Q: The target is a Streptomyces GNAT family N-acetyltransferase: MTNDEVTPAAAAIVARSWQTLLGYGPDRIDPAVPRAAYSHPALRELFPAVSHGVLYLSRCIRYPWTRDIGTAFPQAAGGYRVRRQSDSTLLGVTETAEEAYRLIAAHLPEGCGPAIDGTANDL

The starting binder is a nanobody: QWQLVESGGGLVQAGGSLRLSCTASGFTFSDLVLGWYRQTAGNEREWVAFIYEGDITSYADSVKGRFTISRDNAKNTVYLQMNSLKPEDTAVYYCAAHDPMRPKDSWGQGTPVTVSS

How does it sit?

A: Every structure and binding outcome here is computed, not measured. With each chain numbered sequentially, CDR3 lies against target S51, Y56, Y63 and W65, and CDR2 against target R16, S17, Y24, F47 and I61. Binder D31 and E53 form salt bridges with target R28, while framework W47 and F50 rest on target R62.

Q: Is predicted binding lower or higher after the binder replacement M101D?

A: Higher. This CDR3 residue still leans on target Y56 and now also hydrogen-bonds to it, which probably explains the gain. This design becomes the parent sequence.

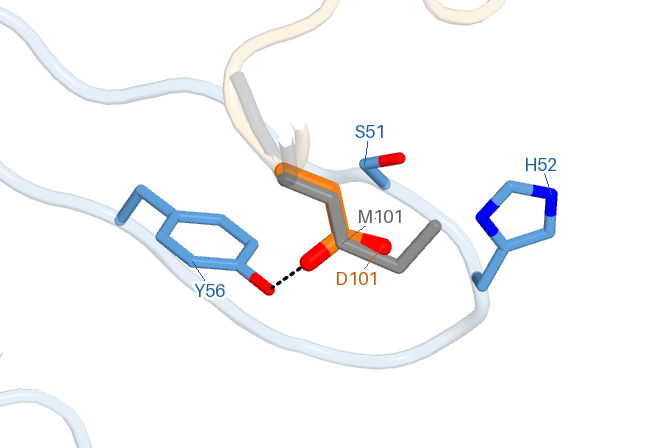
M101D beside target S51, H52 and Y56, with the old side chain gray, the new orange and the target blue. Throughout, dashed lines are the polar contacts of just the one model drawn; the description keeps to bonds found in a majority of the models.

Q: Do D31K and D99K weaken or strengthen the modelled grip?

A: They weaken it greatly, leaving no reliable pose. In the parent sequence, D31 pairs with target R28 and D99 hydrogen-bonds to target S51. Lysine may repel R28, but either replacement could be responsible.

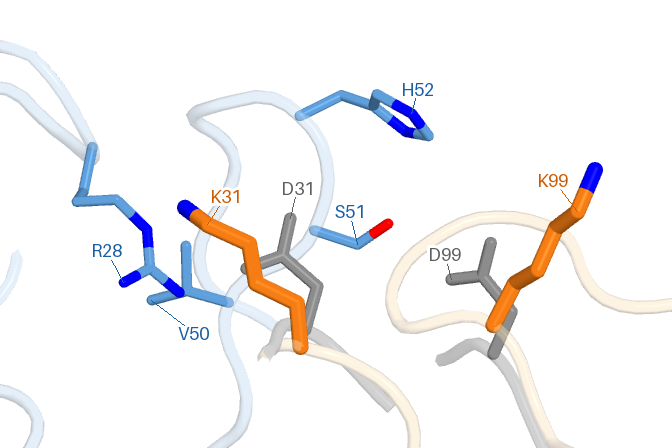
D31K and D99K overlaid on the parent's pose, near target R28 and S51.

Q: Would S30G, V33A, I56T and S58T be an upgrade?

A: No, a predicted downgrade, with uncertain placement. Smaller side chains may shrink the nonpolar contacts of V33 with target W65 and of I56 with target I13 and R16. Both serines only graze the target.

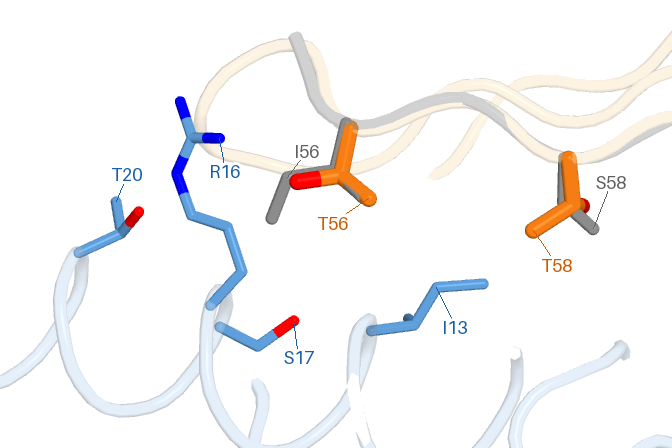
I56T and S58T overlaid on the parent's pose, near target I13 and R16.

Q: Is binding lower or higher after V33T alone?

A: Much lower, as predicted, and no dependable pose emerges. V33 in CDR1 rests on target W65. Threonine is similar in size, so its hydroxyl probably suits that aromatic surface poorly.

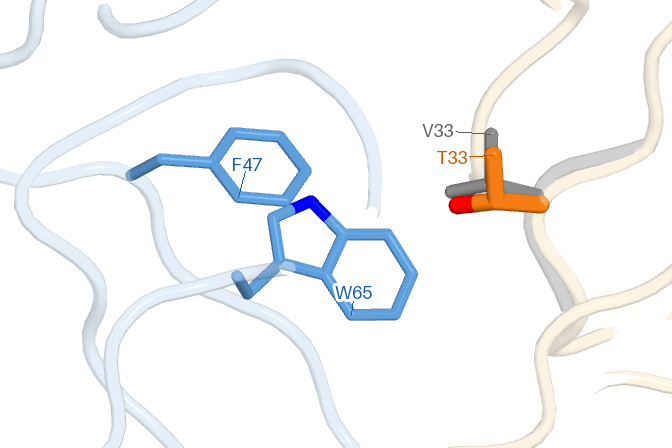
V33T overlaid on the parent's pose, near target F47 and W65.

Q: Do H98N and D99Y weaken or strengthen the grip?

A: They sharply weaken the predicted grip, and the pose is unresolved. Binder H98's packing against target Y63 and W65 may be lost, as may D99's hydrogen bond to target S51.

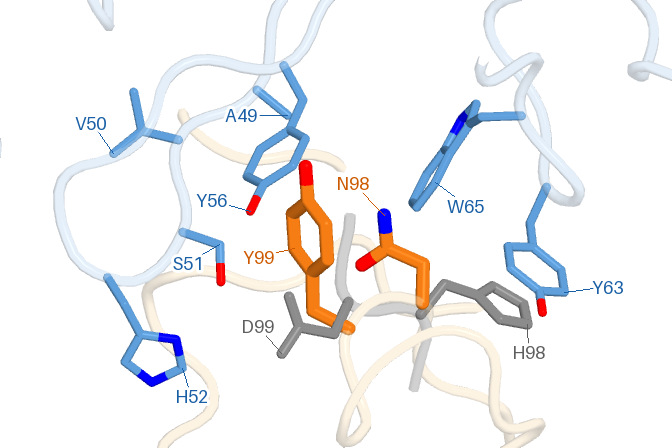
H98N and D99Y overlaid on the parent's pose, near target S51, Y63 and W65.

Q: Suppose someone swaps in P103D. Is that an upgrade?

A: No, a large predicted downgrade, without a trustworthy pose. The backbone of P103 hydrogen-bonds to target Y63, and proline's rigidity may support that arrangement in this version of CDR3.

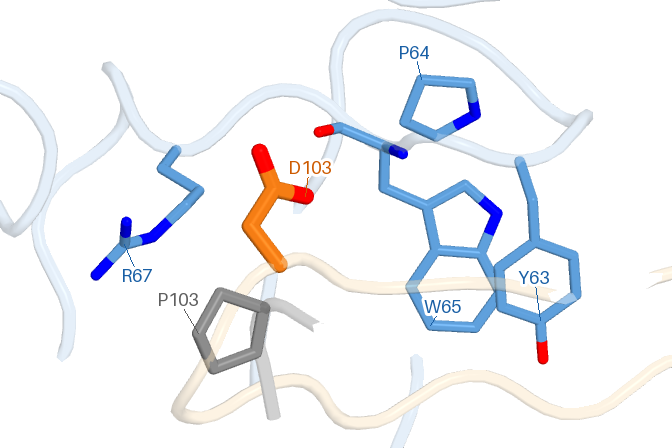
P103D near target Y63, W65 and R67.

Q: Is computed binding lower or higher after D31Y, I56D, H98Y and P100K?

A: Far lower, with no settled placement. All three CDRs change, so the cause is unclear. Lysine may fit badly where P100 nestles among target A49, S51, Y56 and W65.

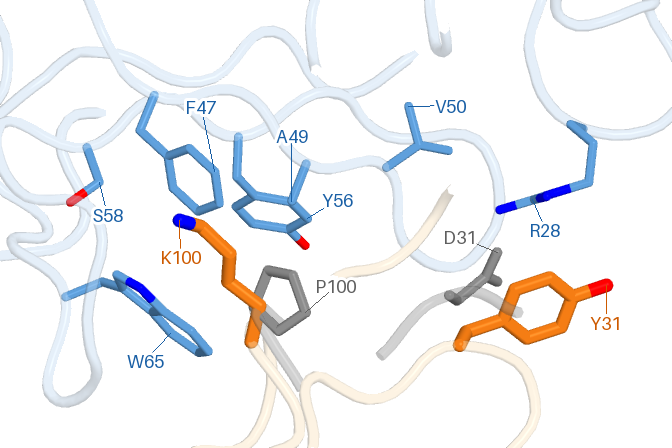
P100K and D31Y near target R28, Y56 and W65.

Q: What do D31F, Y52F, E53R and D101T do to the modelled grip?

A: They weaken it severely, and the pose is uncertain. Both acidic partners of target R28 disappear, along with binder Y52's hydroxyl, its likely link to the target I61 backbone. Any of these could matter.

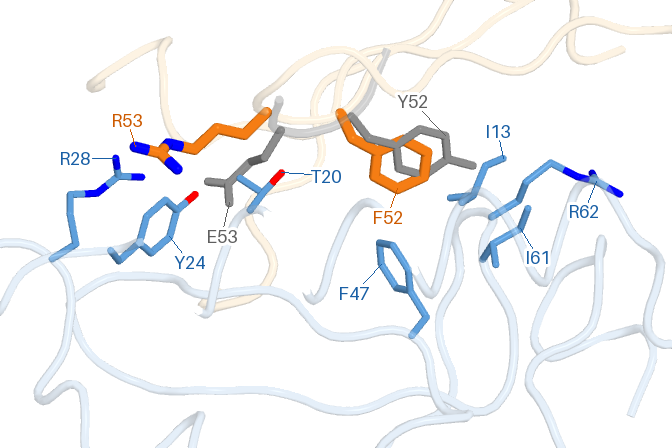
Y52F and E53R overlaid on the parent's pose, near target R28, F47 and I61.

Q: Would P100F be an upgrade?

A: No, more of a wash in the predictions. Phenylalanine reaches target F47 and S58, and binder D101 gains a hydrogen bond to target H52. Losing proline's contact with target S51 and backbone bond to target R67 may offset that. The parent sequence keeps proline.

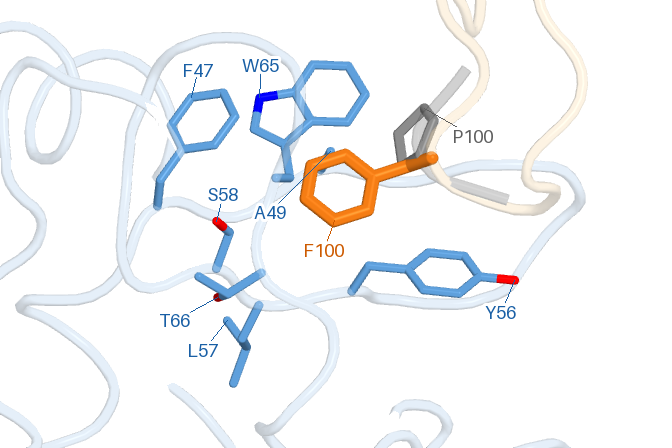
P100F among target F47, A49, Y56 and W65.

Q: Is expected binding lower or higher after S30Y, V33T, D101E and R102A?

A: Much lower, with no credible pose. V33T, beside target W65, is damaging alone and could suffice, so this says little about the other replacements.

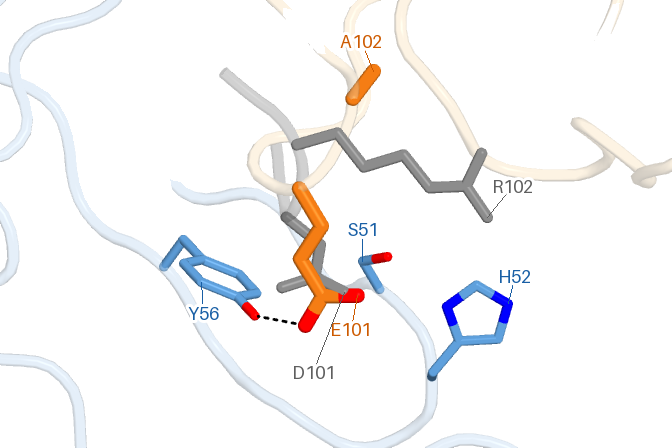
D101E and R102A near target S51, H52 and Y56.

Q: Do D31E and D105M loosen or tighten the grip?

A: They greatly loosen the predicted grip, leaving placement unclear. Glutamate keeps the charge facing target R28 but may be too long, while methionine replaces an aspartate lying against target Y63. Their effects cannot be separated.

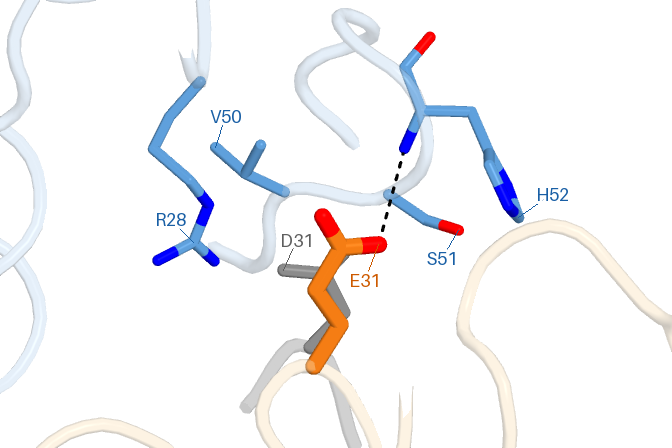
D31E near target R28 and S51.

Q: Suppose T57P, D101S, R102F and K104A go in. An upgrade?

A: No, predicted binding is about the same, and the parent sequence stays. S101 still touches target Y56 but hydrogen-bonds to target S51 instead, perhaps an even trade. The other positions hardly meet the target.

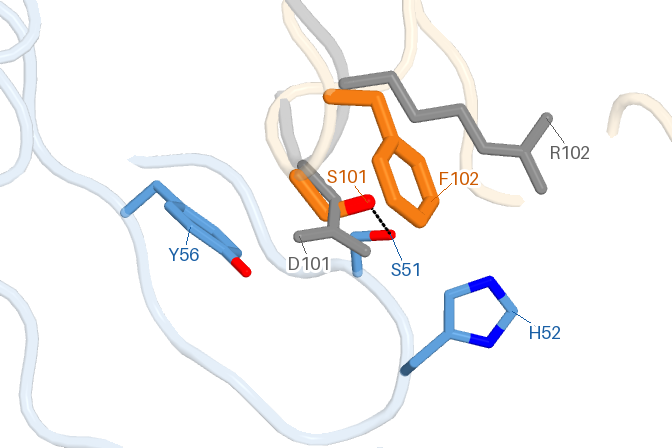
D101S and R102F near target S51, H52 and Y56.

Q: Is predicted binding lower or higher after S58Y, H98M, P103D and K104L?

A: Far higher, making this the parent sequence. In CDR2, where serine only brushes target I13, Y58 covers target A9, I13, I61 and D117 and hydrogen-bonds to D117. In CDR3, M98 retains contact with target Y63 and W65, D103 forms a salt bridge with target R67, and L104 lies against target Y63.

L104 also takes over the backbone bond to Y63, which may explain why P103D is tolerated here. No single replacement can claim the gain.

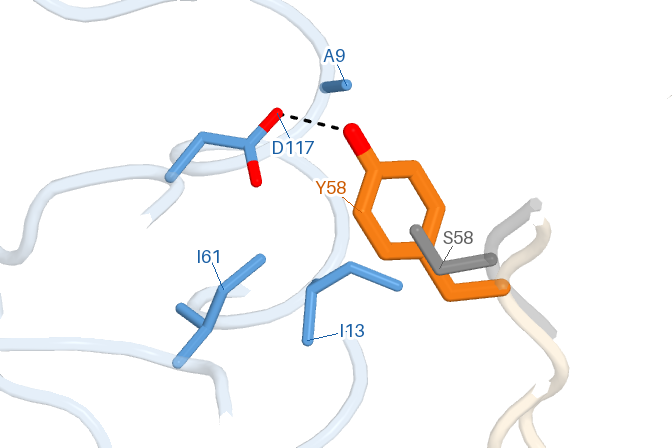
S58Y among target A9, I13, I61 and D117.

Q: Does D99L weaken or strengthen the computed grip?

A: It weakens it drastically, with no reliable pose. Leucine's side chain cannot hydrogen-bond to target S51, suggesting that this polar contact matters.

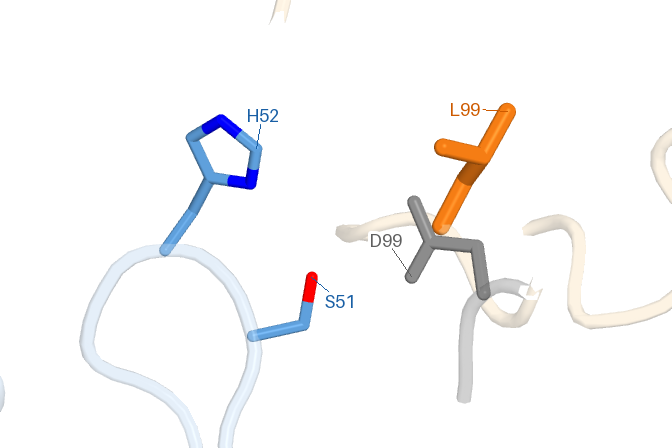
D99L near target S51 and H52.

Q: Would Y52H with D103K be an upgrade?

A: No, a steep predicted downgrade, with the pose in doubt. Histidine may not span target I13, F47 and the I61 backbone as tyrosine does, and lysine would face target R67 with a like charge.

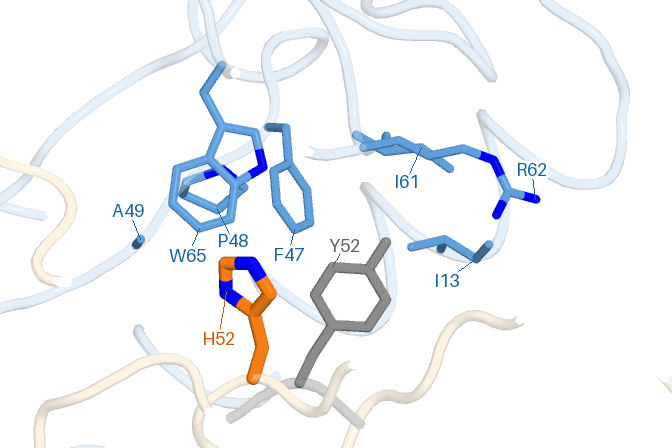
Y52H near target I13, F47 and I61.

Q: Is modelled binding lower or higher after I56R?

A: Lower. Isoleucine rests on target R16, whereas arginine reaches target S17, T20 and L21, hydrogen-bonding to S17 and the target P48 backbone. Losses elsewhere may outweigh this: E53's salt bridge to target R28, Y52's contact with target I13 and Y58's with target A9.

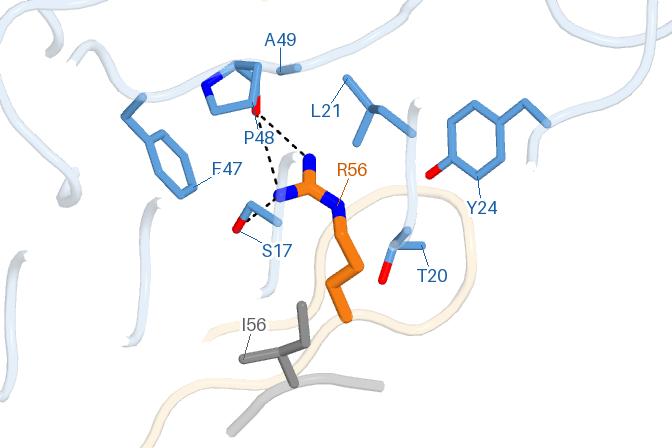
I56R near target S17, T20, L21 and P48.

Q: Does P100W weaken or strengthen the grip?

A: It weakens the predicted grip. Tryptophan adds contact with target F47, L57 and S58, but its bulk may shift the binder. E53 loses its salt bridge, D101 its packing on target Y56, and R102 its backbone bond to target R67.

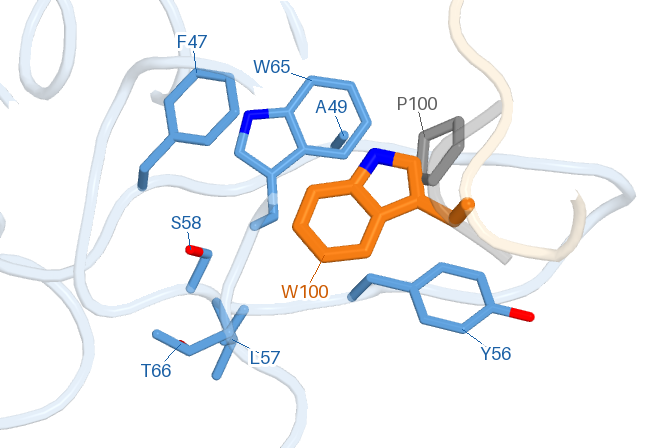
P100W among target F47, Y56, L57 and W65.

Q: Suppose someone swaps in I56N and Y58R. An upgrade?

A: No, a large predicted downgrade. N56 touches target I13 and R16, and R58 forms a salt bridge with target D117. However, tyrosine's contacts with target I13 and I61 vanish, suggesting that covering these nonpolar residues matters more than pairing charges.

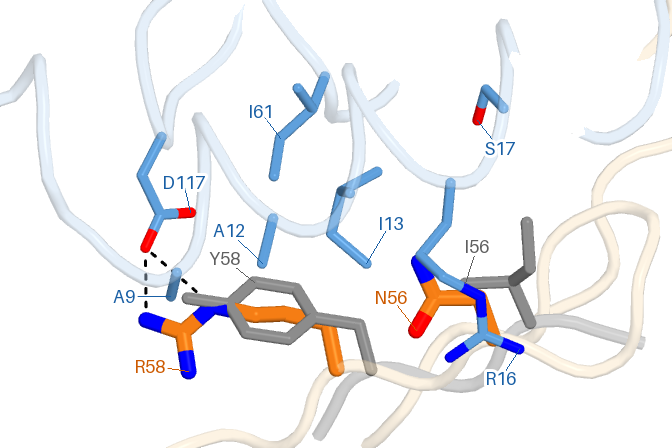
Y58R and I56N near target I13, R16, I61 and D117.

Q: Is predicted binding lower or higher after E53V and D101S?

A: Higher, and both are kept. Valine gives up glutamate's polar bonds to target Y24, R28 and V50 to settle against target S17 and T20. Binder G54 gains a backbone bond to target R16, and I56 reaches target A12, while S101 stays against target Y56. A closer fit of CDR2 to the helix may be the reason, though neither replacement is isolated.

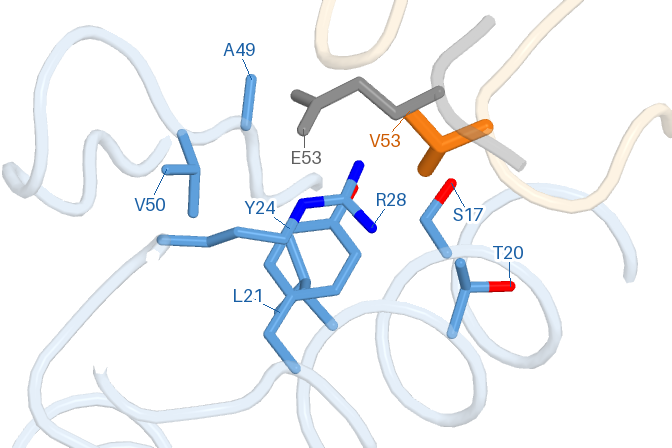
E53V near target S17, T20, Y24 and R28.

Q: Which design is best overall?

A: That one, predicted to bind far better than the start, carrying E53V, S58Y, H98M, M101S, P103D and K104L: QWQLVESGGGLVQAGGSLRLSCTASGFTFSDLVLGWYRQTAGNEREWVAFIYVGDITYYADSVKGRFTISRDNAKNTVYLQMNSLKPEDTAVYYCAAMDPSRDLDSWGQGTPVTVSS

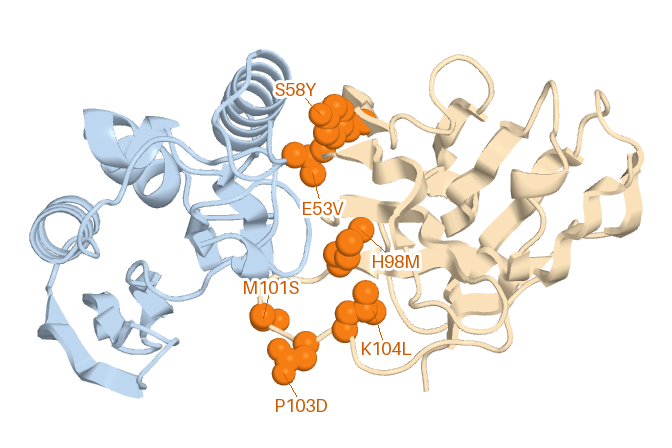
The final complex, with the target pale blue, the binder pale orange and side chains differing from the start as orange spheres.

Q: What does this target want from a binder?

A: The predictions favor a CDR2 with tyrosines at 52 and 58 over target I13 and I61, and compact nonpolar residues at 53 and 56 along the helix. Binder V33, M98, P100 and L104 cover the aromatic patch of target Y56, Y63 and W65. Aspartates at 31, 99 and 103 meet target R28, S51 and R67 respectively, though D103 is favored only with its accompanying replacements. Position 101 suits a small polar residue.

They disfavor threonine at 33, leucine at 99, arginine at 56 and tryptophan at 100. Extra contacts from a larger side chain seem to bring little when existing ones are displaced.